# Editing a minibinder against an ArsR family regulator

The target is an ArsR family transcriptional regulator from Loktanella.

Target sequence: MTDPIPPETALDVATAETTAALFRSLSHPMRLRLLAALRAGPLAVGALQDALDAPQSAVSLQLMRMRGDGLVSCHRSDTDARIMLYALADRRIDQLLDIALAR

Starting binder sequence: SIEKFMRDLVDLAEEYDKQQGYGVSLEEALDVLLEFTRDQLEMGHLTPEQAEEALRRVRSDPAFRERVRRRLEESRRAAQ

Backbone model:
């Protein structure tokens, strides 16, 4: 007595590909640290540098790559338009980090 | 200034190579510098004139391309 797997429980190819791309993008220690720092709210590059104790070039490079992958977005500060703030852009990041970091 | 930005690009190429585990080709590193330059223009950190000049140097300036090449070699030796 075995039923076939219902279609809605099968993982289609397109979803598998986009999900695999997400995991590849997350497979980078500095990206995980940056994403974790952004969970509390948007931050400028300088604050991210301080939080990670990392050079500007390293942080800026990963922020660019993560923006291209859709993990973060940026916007100008409402109070000082000279300041660019980065924020989480993928709703799944908080849950993924909660699971992966297993408190 | 454009000159500071060009120096920052050399530092960024080194950091990219390091984060990839070393062994990035010169052309791949330069492609990342082109990508970063376009990103910085989009974010308003470069004027169009500055971005055009930076892109020109990354694509075509032998002295800049050699500076990146040497930086990658030096960085790899220092990591050993």
């Amino acid at each position: 007595m075995t039923d076939p797997i219902p279609p809605e429980t099968a993982l289609d190819v397109a979803t598998a590909e986009t999900t695999a791309a997400l995991f590849r993008s997350l497979s980078h220690p500095m990206r995980l640290r940056l994403l974790a720092a952004l969970r509390a709210g948007p931050l400028a590059v300088g604050a991210l540098q301080d939080a990670l104790d990392a050079p500007q070039s390293a942080v800026s490079l990963q922020l660019m790559r993560m923006r291209g992958d859709g993990l973060v977005s940026c916007h100008r500060s409402d109070t000082d338009a000279r300041i660019m703030l980065y924020a989480l852009a993928d709703r799944r990041i908080d849950q993924l980090l909660d699971i992966a970091l297993a408190r | 200034s454009i000159e500071k930005f060009m120096r920052d690009l050399v530092d960024l190429a080194e950091e990219y190579d390091k984060q990839q585990g070393y062994g990035v080709s010169l052309e791949e590193a330069l492609d990342v510098l082109l990508e970063f330059t376009r990103d910085q223009l989009e974010m308003g950190h470069l004027t169009p004139e500055q971005a055009e000049e930076a892109l020109r140097r990354v694509r075509s300036d032998p002295a800049f391309r050699e500076r990146v090449r040497r930086r990658l070699e030096e960085s790899r030796r220092a990591a050993q």

All structures and outcomes here are computed predictions, and none has been checked by experiment.

## 1. What does valine in place of the binder's Leu12 do?

It is predicted to be beneficial and is carried forward. Leu12, in the first helix, rests against the target's Leu61; the shorter valine keeps that contact and adds the target's Ser57. The binder's Glu15 also reaches Leu61, while its Glu35 loses a salt bridge to the target's Arg65. A compact side chain may let this helix sit more snugly.

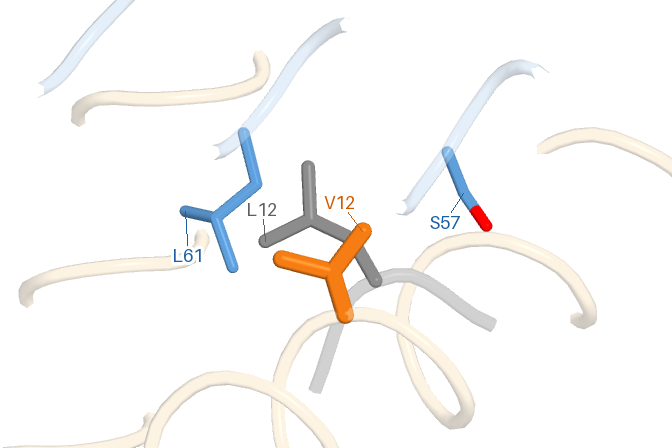
Valine in place of Leu12, with the old side chain gray, the new one orange and the target's Ser57 and Leu61 blue. The close-ups each come from a single predicted structure, whose polar contacts are dashed; the discussion ignores those that don't recur across predictions.

## 2. How does tyrosine in place of the binder's Asp39 fare?

The edit is predicted to be neutral, so it is not kept. Asp39, in the second helix, touches the target's Met64 and forms a salt bridge with its Arg67. Tyrosine lies against both and hydrogen-bonds to the target's Tyr86, which may roughly repay the lost charge pair.

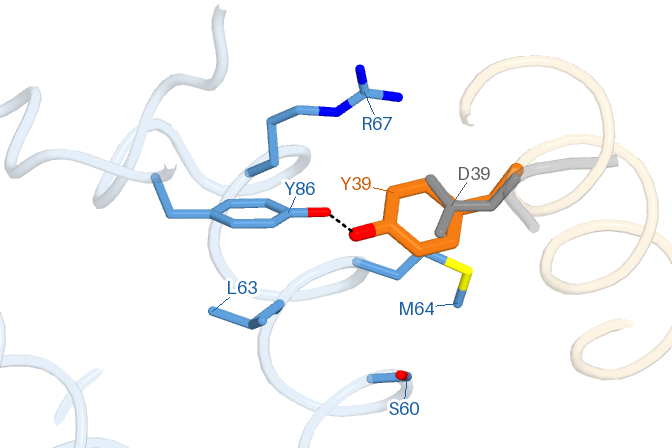
Tyrosine in place of Asp39, with the target's Met64, Arg67 and Tyr86.

## 3. What happens with alanine in place of the binder's Glu42?

This variant ranks lower than the best design so far, and Glu42 stays. From the second helix, glutamate forms a salt bridge with the target's Arg67. Alanine, short and uncharged, holds no lasting contact, so the missing bridge probably explains the loss.

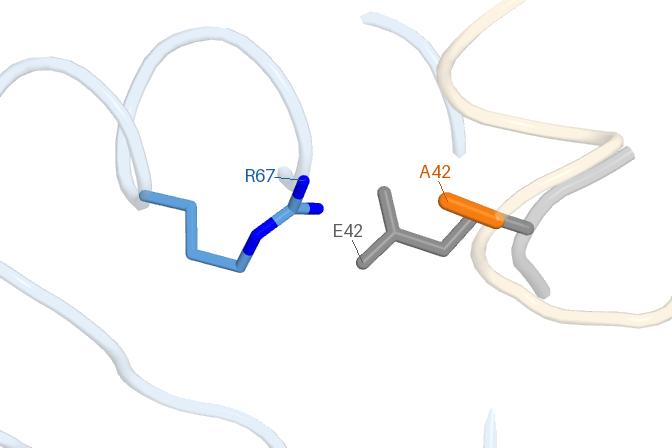
Alanine in place of Glu42, with the target's Arg67.

## 4. What if the binder has leucine in place of Gln19 and tyrosine in place of Met43?

The pair brings a large predicted loss and is dropped. In the first helix, Gln19 touches the target's His28 and hydrogen-bonds to its Gln62; nonpolar leucine only grazes them. In the second, Met43 nestles against the target's Cys74 and Met84, whereas tyrosine trades Met84 for Arg67. The binder's Glu42 also loses its bridge to that arginine. Despite new contacts elsewhere, either edit could be responsible.

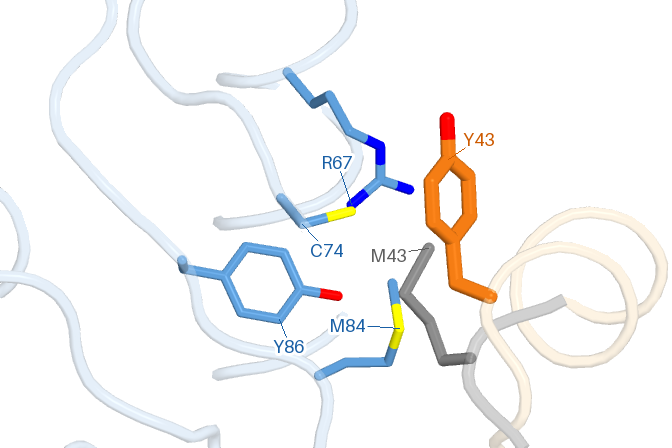
Tyrosine in place of Met43, with the target's Arg67, Cys74, Met84 and Tyr86.

## 5. How does the binder do with valine in place of Phe36 and tyrosine in place of Met43?

It comes out far behind in the prediction, and neither edit is kept. Phe36, in the second helix, covers the target's Ser60, Leu61 and Met64, while Met43 meets its Cys74 and Met84. The variant cannot be placed reliably, so its contacts are unknown. Losing the broad ring at 36, adding a rigid one at 43, or both may spoil the fit.

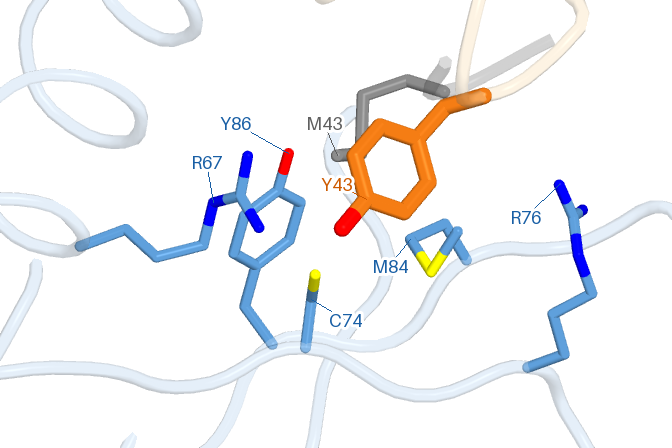
Tyrosine in place of Met43, overlaid on the earlier design's pose, with the target's Arg67, Cys74 and Met84.

## 6. What comes of glutamate in place of the binder's Gln19 and methionine in place of its His45?

The variant ranks about level, leaving the best design so far unchanged. Glutamate keeps glutamine's contacts with the target's His28 and Gln62 and adds salt bridges to its Arg31 and Arg65. His45, in a loop, brushes the target's Val45 and Gln56; methionine brushes only Gln56. The bridges may add little here, or the loop edit may cancel their benefit.

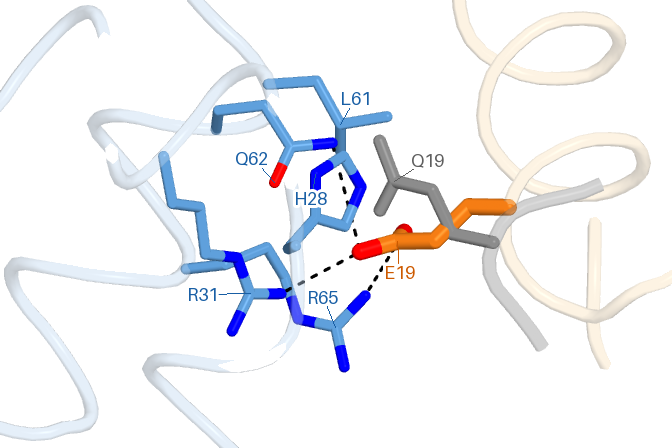
Glutamate in place of Gln19, with the target's His28, Arg31, Gln62 and Arg65.

## 7. What about tyrosine in place of the binder's Val12 and aspartate in place of its Glu15?

Together they are predicted to diminish binding sharply and are set aside. Val12 and Glu15 both lean on the target's Leu61 from the first helix, and the variant has no dependable bound arrangement. Tyrosine may crowd that spot and the shorter aspartate may fail to reach it, but their effects cannot be separated.

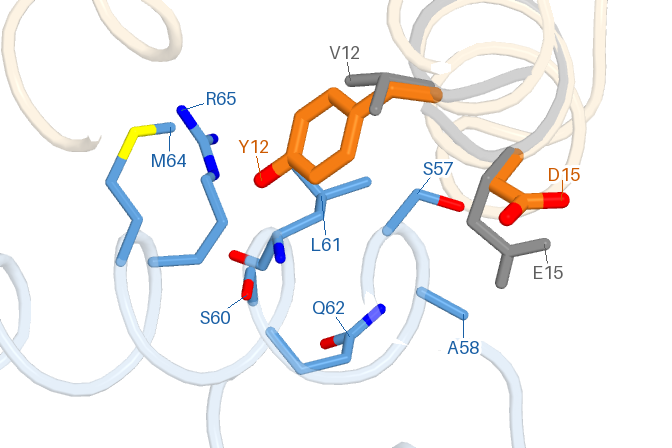
Tyrosine in place of Val12 and aspartate in place of Glu15, overlaid on the earlier design's pose, with the target's Ser57, Ala58 and Leu61.

## 8. Where does tryptophan in place of the binder's Met43 rank?

It ranks far lower, so methionine remains. Met43 fits against the target's Cys74 and Met84, but with tryptophan the binder's placement becomes uncertain. A slender, flexible chain probably suits this patch better than a bulky double ring.

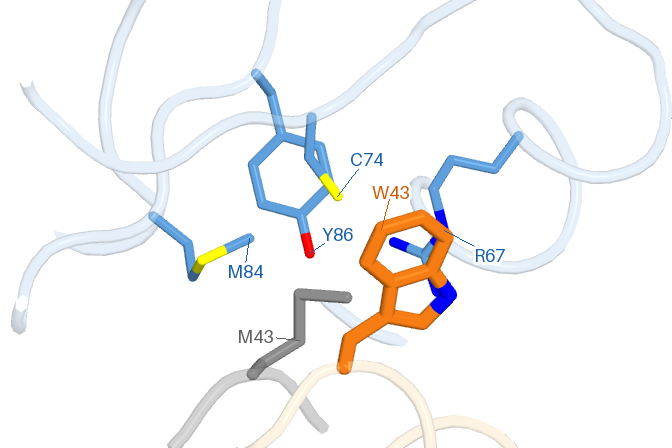
Tryptophan in place of Met43, with the target's Arg67, Cys74, Met84 and Tyr86.

## 9. What is the effect of methionine in place of the binder's Gln40?

The edit is predicted to be strongly deleterious and is discarded. Gln40, in the second helix, only skims the target's Gln56 and Ser60. Methionine makes no persistent contact, although the binder's Glu35 regains its bridge to the target's Arg65. These contacts do not explain so large a loss.

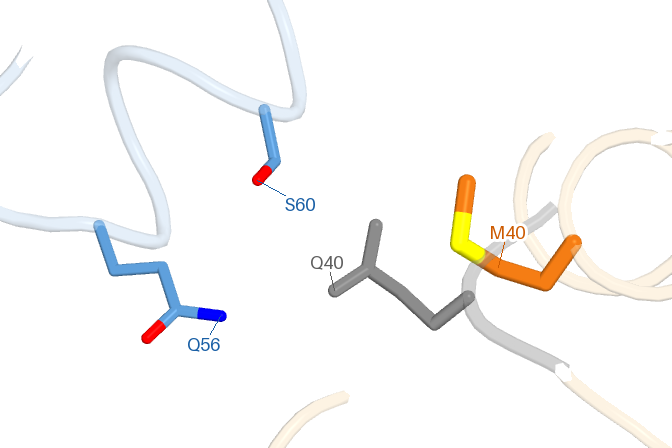
Methionine in place of Gln40, with the target's Gln56 and Ser60.

## 10. How does lysine in place of the binder's Tyr16 compare?

It falls far behind in the prediction, and tyrosine is retained. Tyr16, in the first helix, lightly touches the target's Leu61 and Arg65; the lysine variant yields no trustworthy complex. A positive charge near Arg65 may be unwelcome, or the ring may support the binder's own fold.

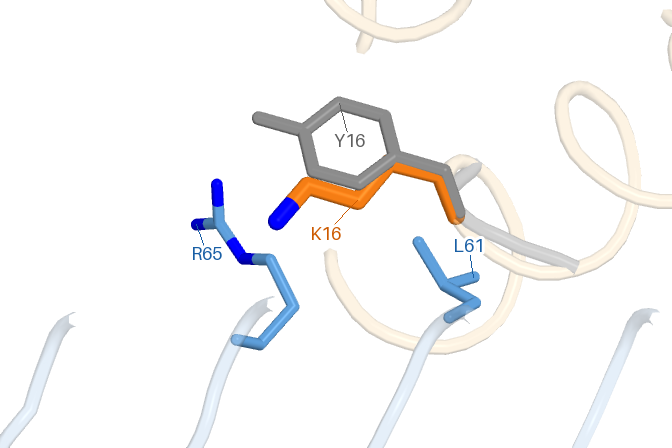
Lysine in place of Tyr16, overlaid on the earlier design's pose, with the target's Leu61 and Arg65.

## 11. What if the binder has glutamate in place of Gln19 and arginine in place of Glu35?

The pair is predicted to boost binding, and both edits join the best design so far. Position 19 still touches the target's His28 but exchanges a hydrogen bond to Gln62 for salt bridges to Arg31 and Arg65. In the second helix, Glu35 lies against the target's Met64, which arginine merely grazes. The binder's Asp8, Tyr16 and Gln40 now engage the target's Ser57, Arg65 and Gln56, respectively, while its Val12 leaves Ser57.

An acid facing two arginines is a plausible source of the gain. However, the same bridges appear in round 6 without one, so neither edit earns the credit alone.

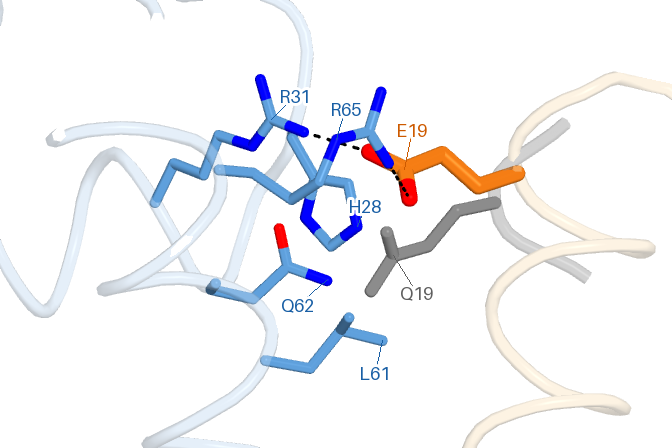
Glutamate in place of Gln19, with the target's His28, Arg31, Gln62 and Arg65.

## 12. How does methionine in place of Gln40 fare in this updated binder?

The result is again a large predicted loss, and glutamine stays. Gln40 now hydrogen-bonds to the target's Gln56, whereas the variant cannot be positioned with confidence. Methionine lacks an amide, and both rounds with it suggest that it is a poor match for this polar spot.

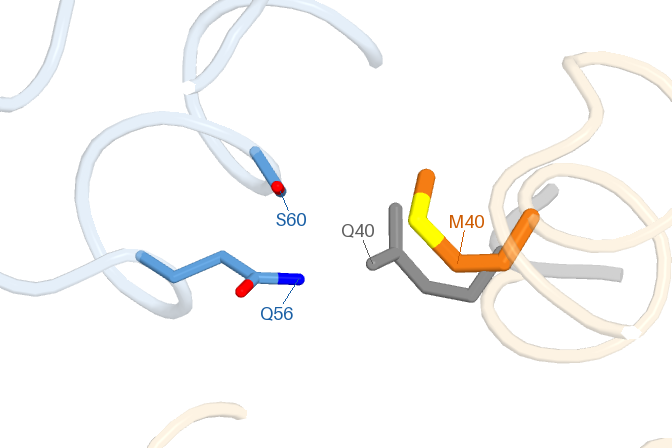
Methionine in place of Gln40, with the target's Gln56 and Ser60.

## 13. What happens on returning to leucine in place of the binder's Val12?

The reversal ranks far lower, so valine is kept. Both side chains touch the target's Leu61, but with leucine the binder's Glu15 loses its own contact there. This mirrors round 1 and suggests that the longer side chain disturbs how its neighbor meets the target.

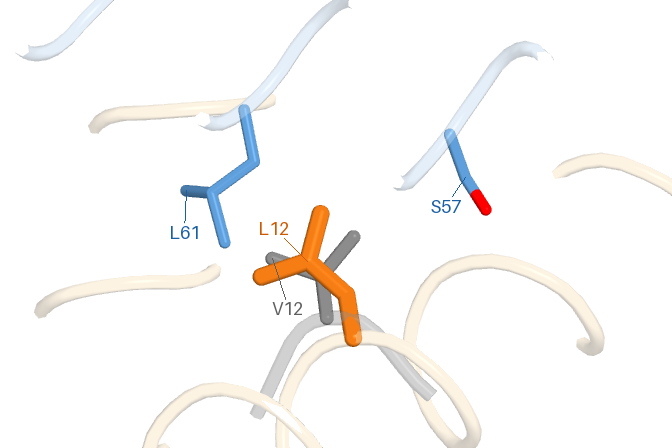
Leucine in place of Val12, with the target's Ser57 and Leu61.

## 14. What does leucine in place of the binder's His45 do?

It is predicted to be deleterious and is not adopted. The loop histidine skims the target's Val45 and Gln56, while leucine has no stable partner. Contacts shift elsewhere too: for example, the binder's Val12 replaces its Asp8 against the target's Ser57, and its Tyr16 leaves the target's Arg65. The cost may therefore lie in how the whole binder sits.

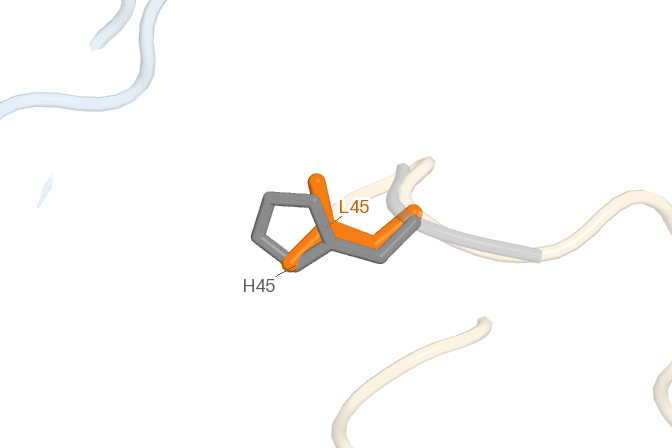
Leucine in place of His45, with the old binder overlaid on the new pose and no target residue near enough to draw.

## 15. What about threonine in place of the binder's Gln40 and tryptophan in place of its Met43?

This combination is predicted to diminish binding greatly and is dropped. Gln40 hydrogen-bonds to the target's Gln56, and Met43 sits against its Cys74, Met84 and Tyr86. No reliable arrangement emerges for the variant. Tryptophan alone brings a large loss in round 8, so little can be concluded about threonine.

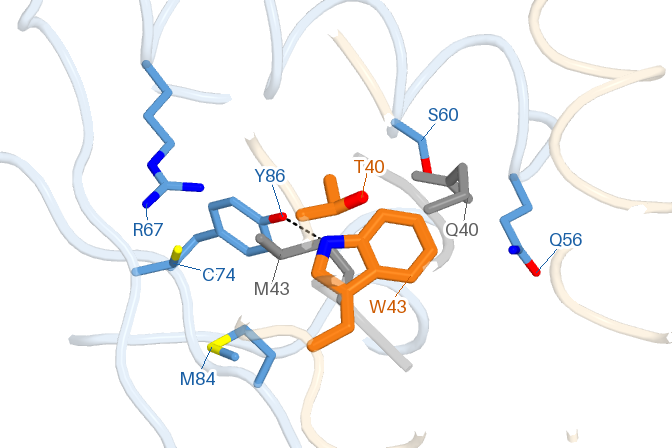
Threonine in place of Gln40 and tryptophan in place of Met43, with the target's Gln56, Cys74, Met84 and Tyr86.

## 16. How does the current binder do with only tryptophan in place of Met43?

It comes out far behind in the prediction, and Met43 stays. Of methionine's partners on the target, tryptophan keeps Cys74 but gives up Met84 and Tyr86, leaning on Arg67 instead. The binder's Gln40 also loses its hydrogen bond to the target's Gln56. The ring seems too large to settle where methionine does.

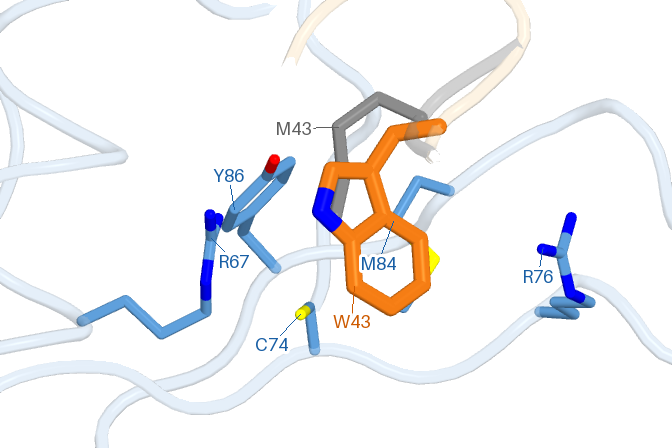
Tryptophan in place of Met43, with the target's Arg67, Cys74, Met84 and Tyr86.

## 17. What does tyrosine in place of Asp39 do in the current binder?

This time it is a predicted gain and is carried forward. Aspartate touches the target's Met64 and pairs with its Arg67. Tyrosine gives up the salt bridge but spreads across the target's Ser60, Met64 and Arg67 and hydrogen-bonds to its Tyr86. The Ser60 contact is absent in round 2, so the edits since adopted at 19 and 35 may help the ring lie more fully against the surface.

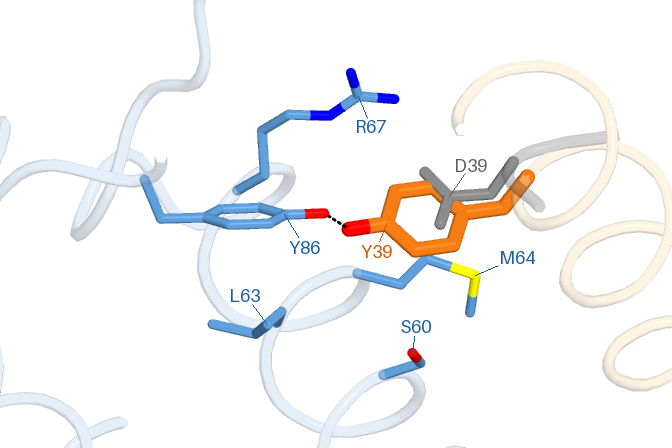
Tyrosine in place of Asp39, with the target's Ser60, Met64, Arg67 and Tyr86.

## 18. What comes of glutamate in place of the binder's Asp8 and isoleucine in place of its Glu19?

The variant ranks lower and is not kept. Asp8, in the first helix, contacts the target's Ser57, while glutamate only brushes its Gln56. Isoleucine touches the target's His28 and Arg65 but cannot form Glu19's salt bridges to Arg31 and Arg65. Among other shifts, the binder's Gln40 loses its hydrogen bond and its Gln20 gains one to the target's Arg65. The lost bridges are a likely cost, though neither edit is tested alone.

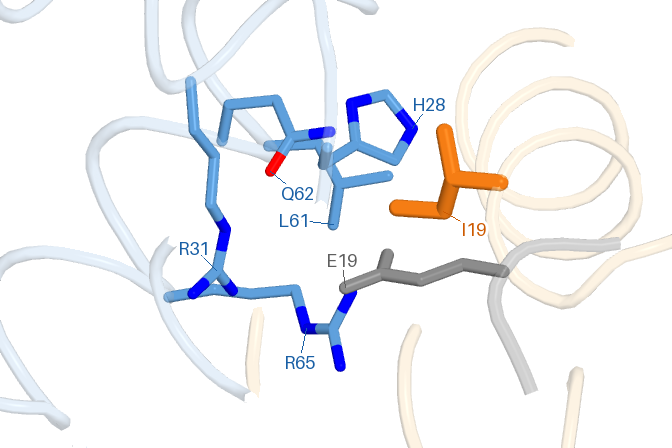
Isoleucine in place of Glu19, with the target's His28, Arg31 and Arg65.

## Which design ranks highest overall?

The design from round 17 does, far ahead of the start in the prediction. It has valine in place of Leu12, glutamate in place of Gln19, arginine in place of Glu35 and tyrosine in place of Asp39.

Final binder sequence: SIEKFMRDLVDVAEEYDKEQGYGVSLEEALDVLLRFTRYQLEMGHLTPEQAEEALRRVRSDPAFRERVRRRLEESRRAAQ

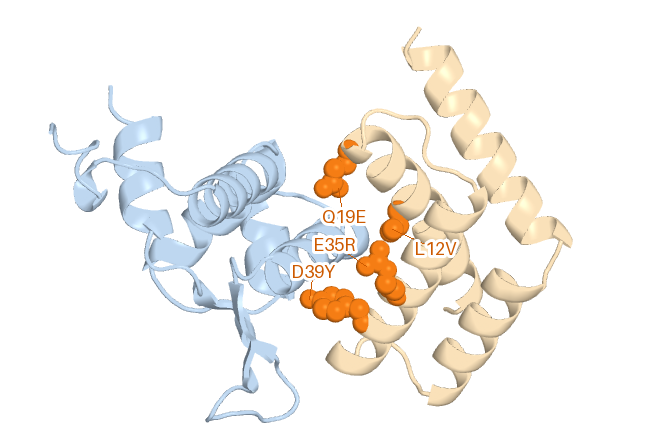
The whole final complex, with the target pale blue, the binder pale orange and side chains that differ from the start as orange spheres.

## What does this target want from a binder?

On the binder's first helix, the predictions favor a compact valine at 12 against the target's Leu61, and tyrosine over lysine at 16 beside its Arg65. Glutamate at 19 complements the target's Arg31 and Arg65, although its predicted gain appears only alongside arginine at binder position 35.

On the second helix, the favored design lays Phe36 and Tyr39 around the target's Met64, with the tyrosine's advantage depending on the surrounding sequence. The predictions also favor a polar glutamine at 40 for the target's Gln56, an acid at 42 for its Arg67, and a flexible methionine at 43 for its Cys74 and Met84. The binder's loop keeps His45, which hydrogen-bonds to the target's Gln56 in the final model.

They argue against larger side chains at 12, bulky rings at 43, removing the charge at 42, and nonpolar replacements such as methionine at 40 or leucine at 45. Even residues that scarcely reach the target can be costly to replace.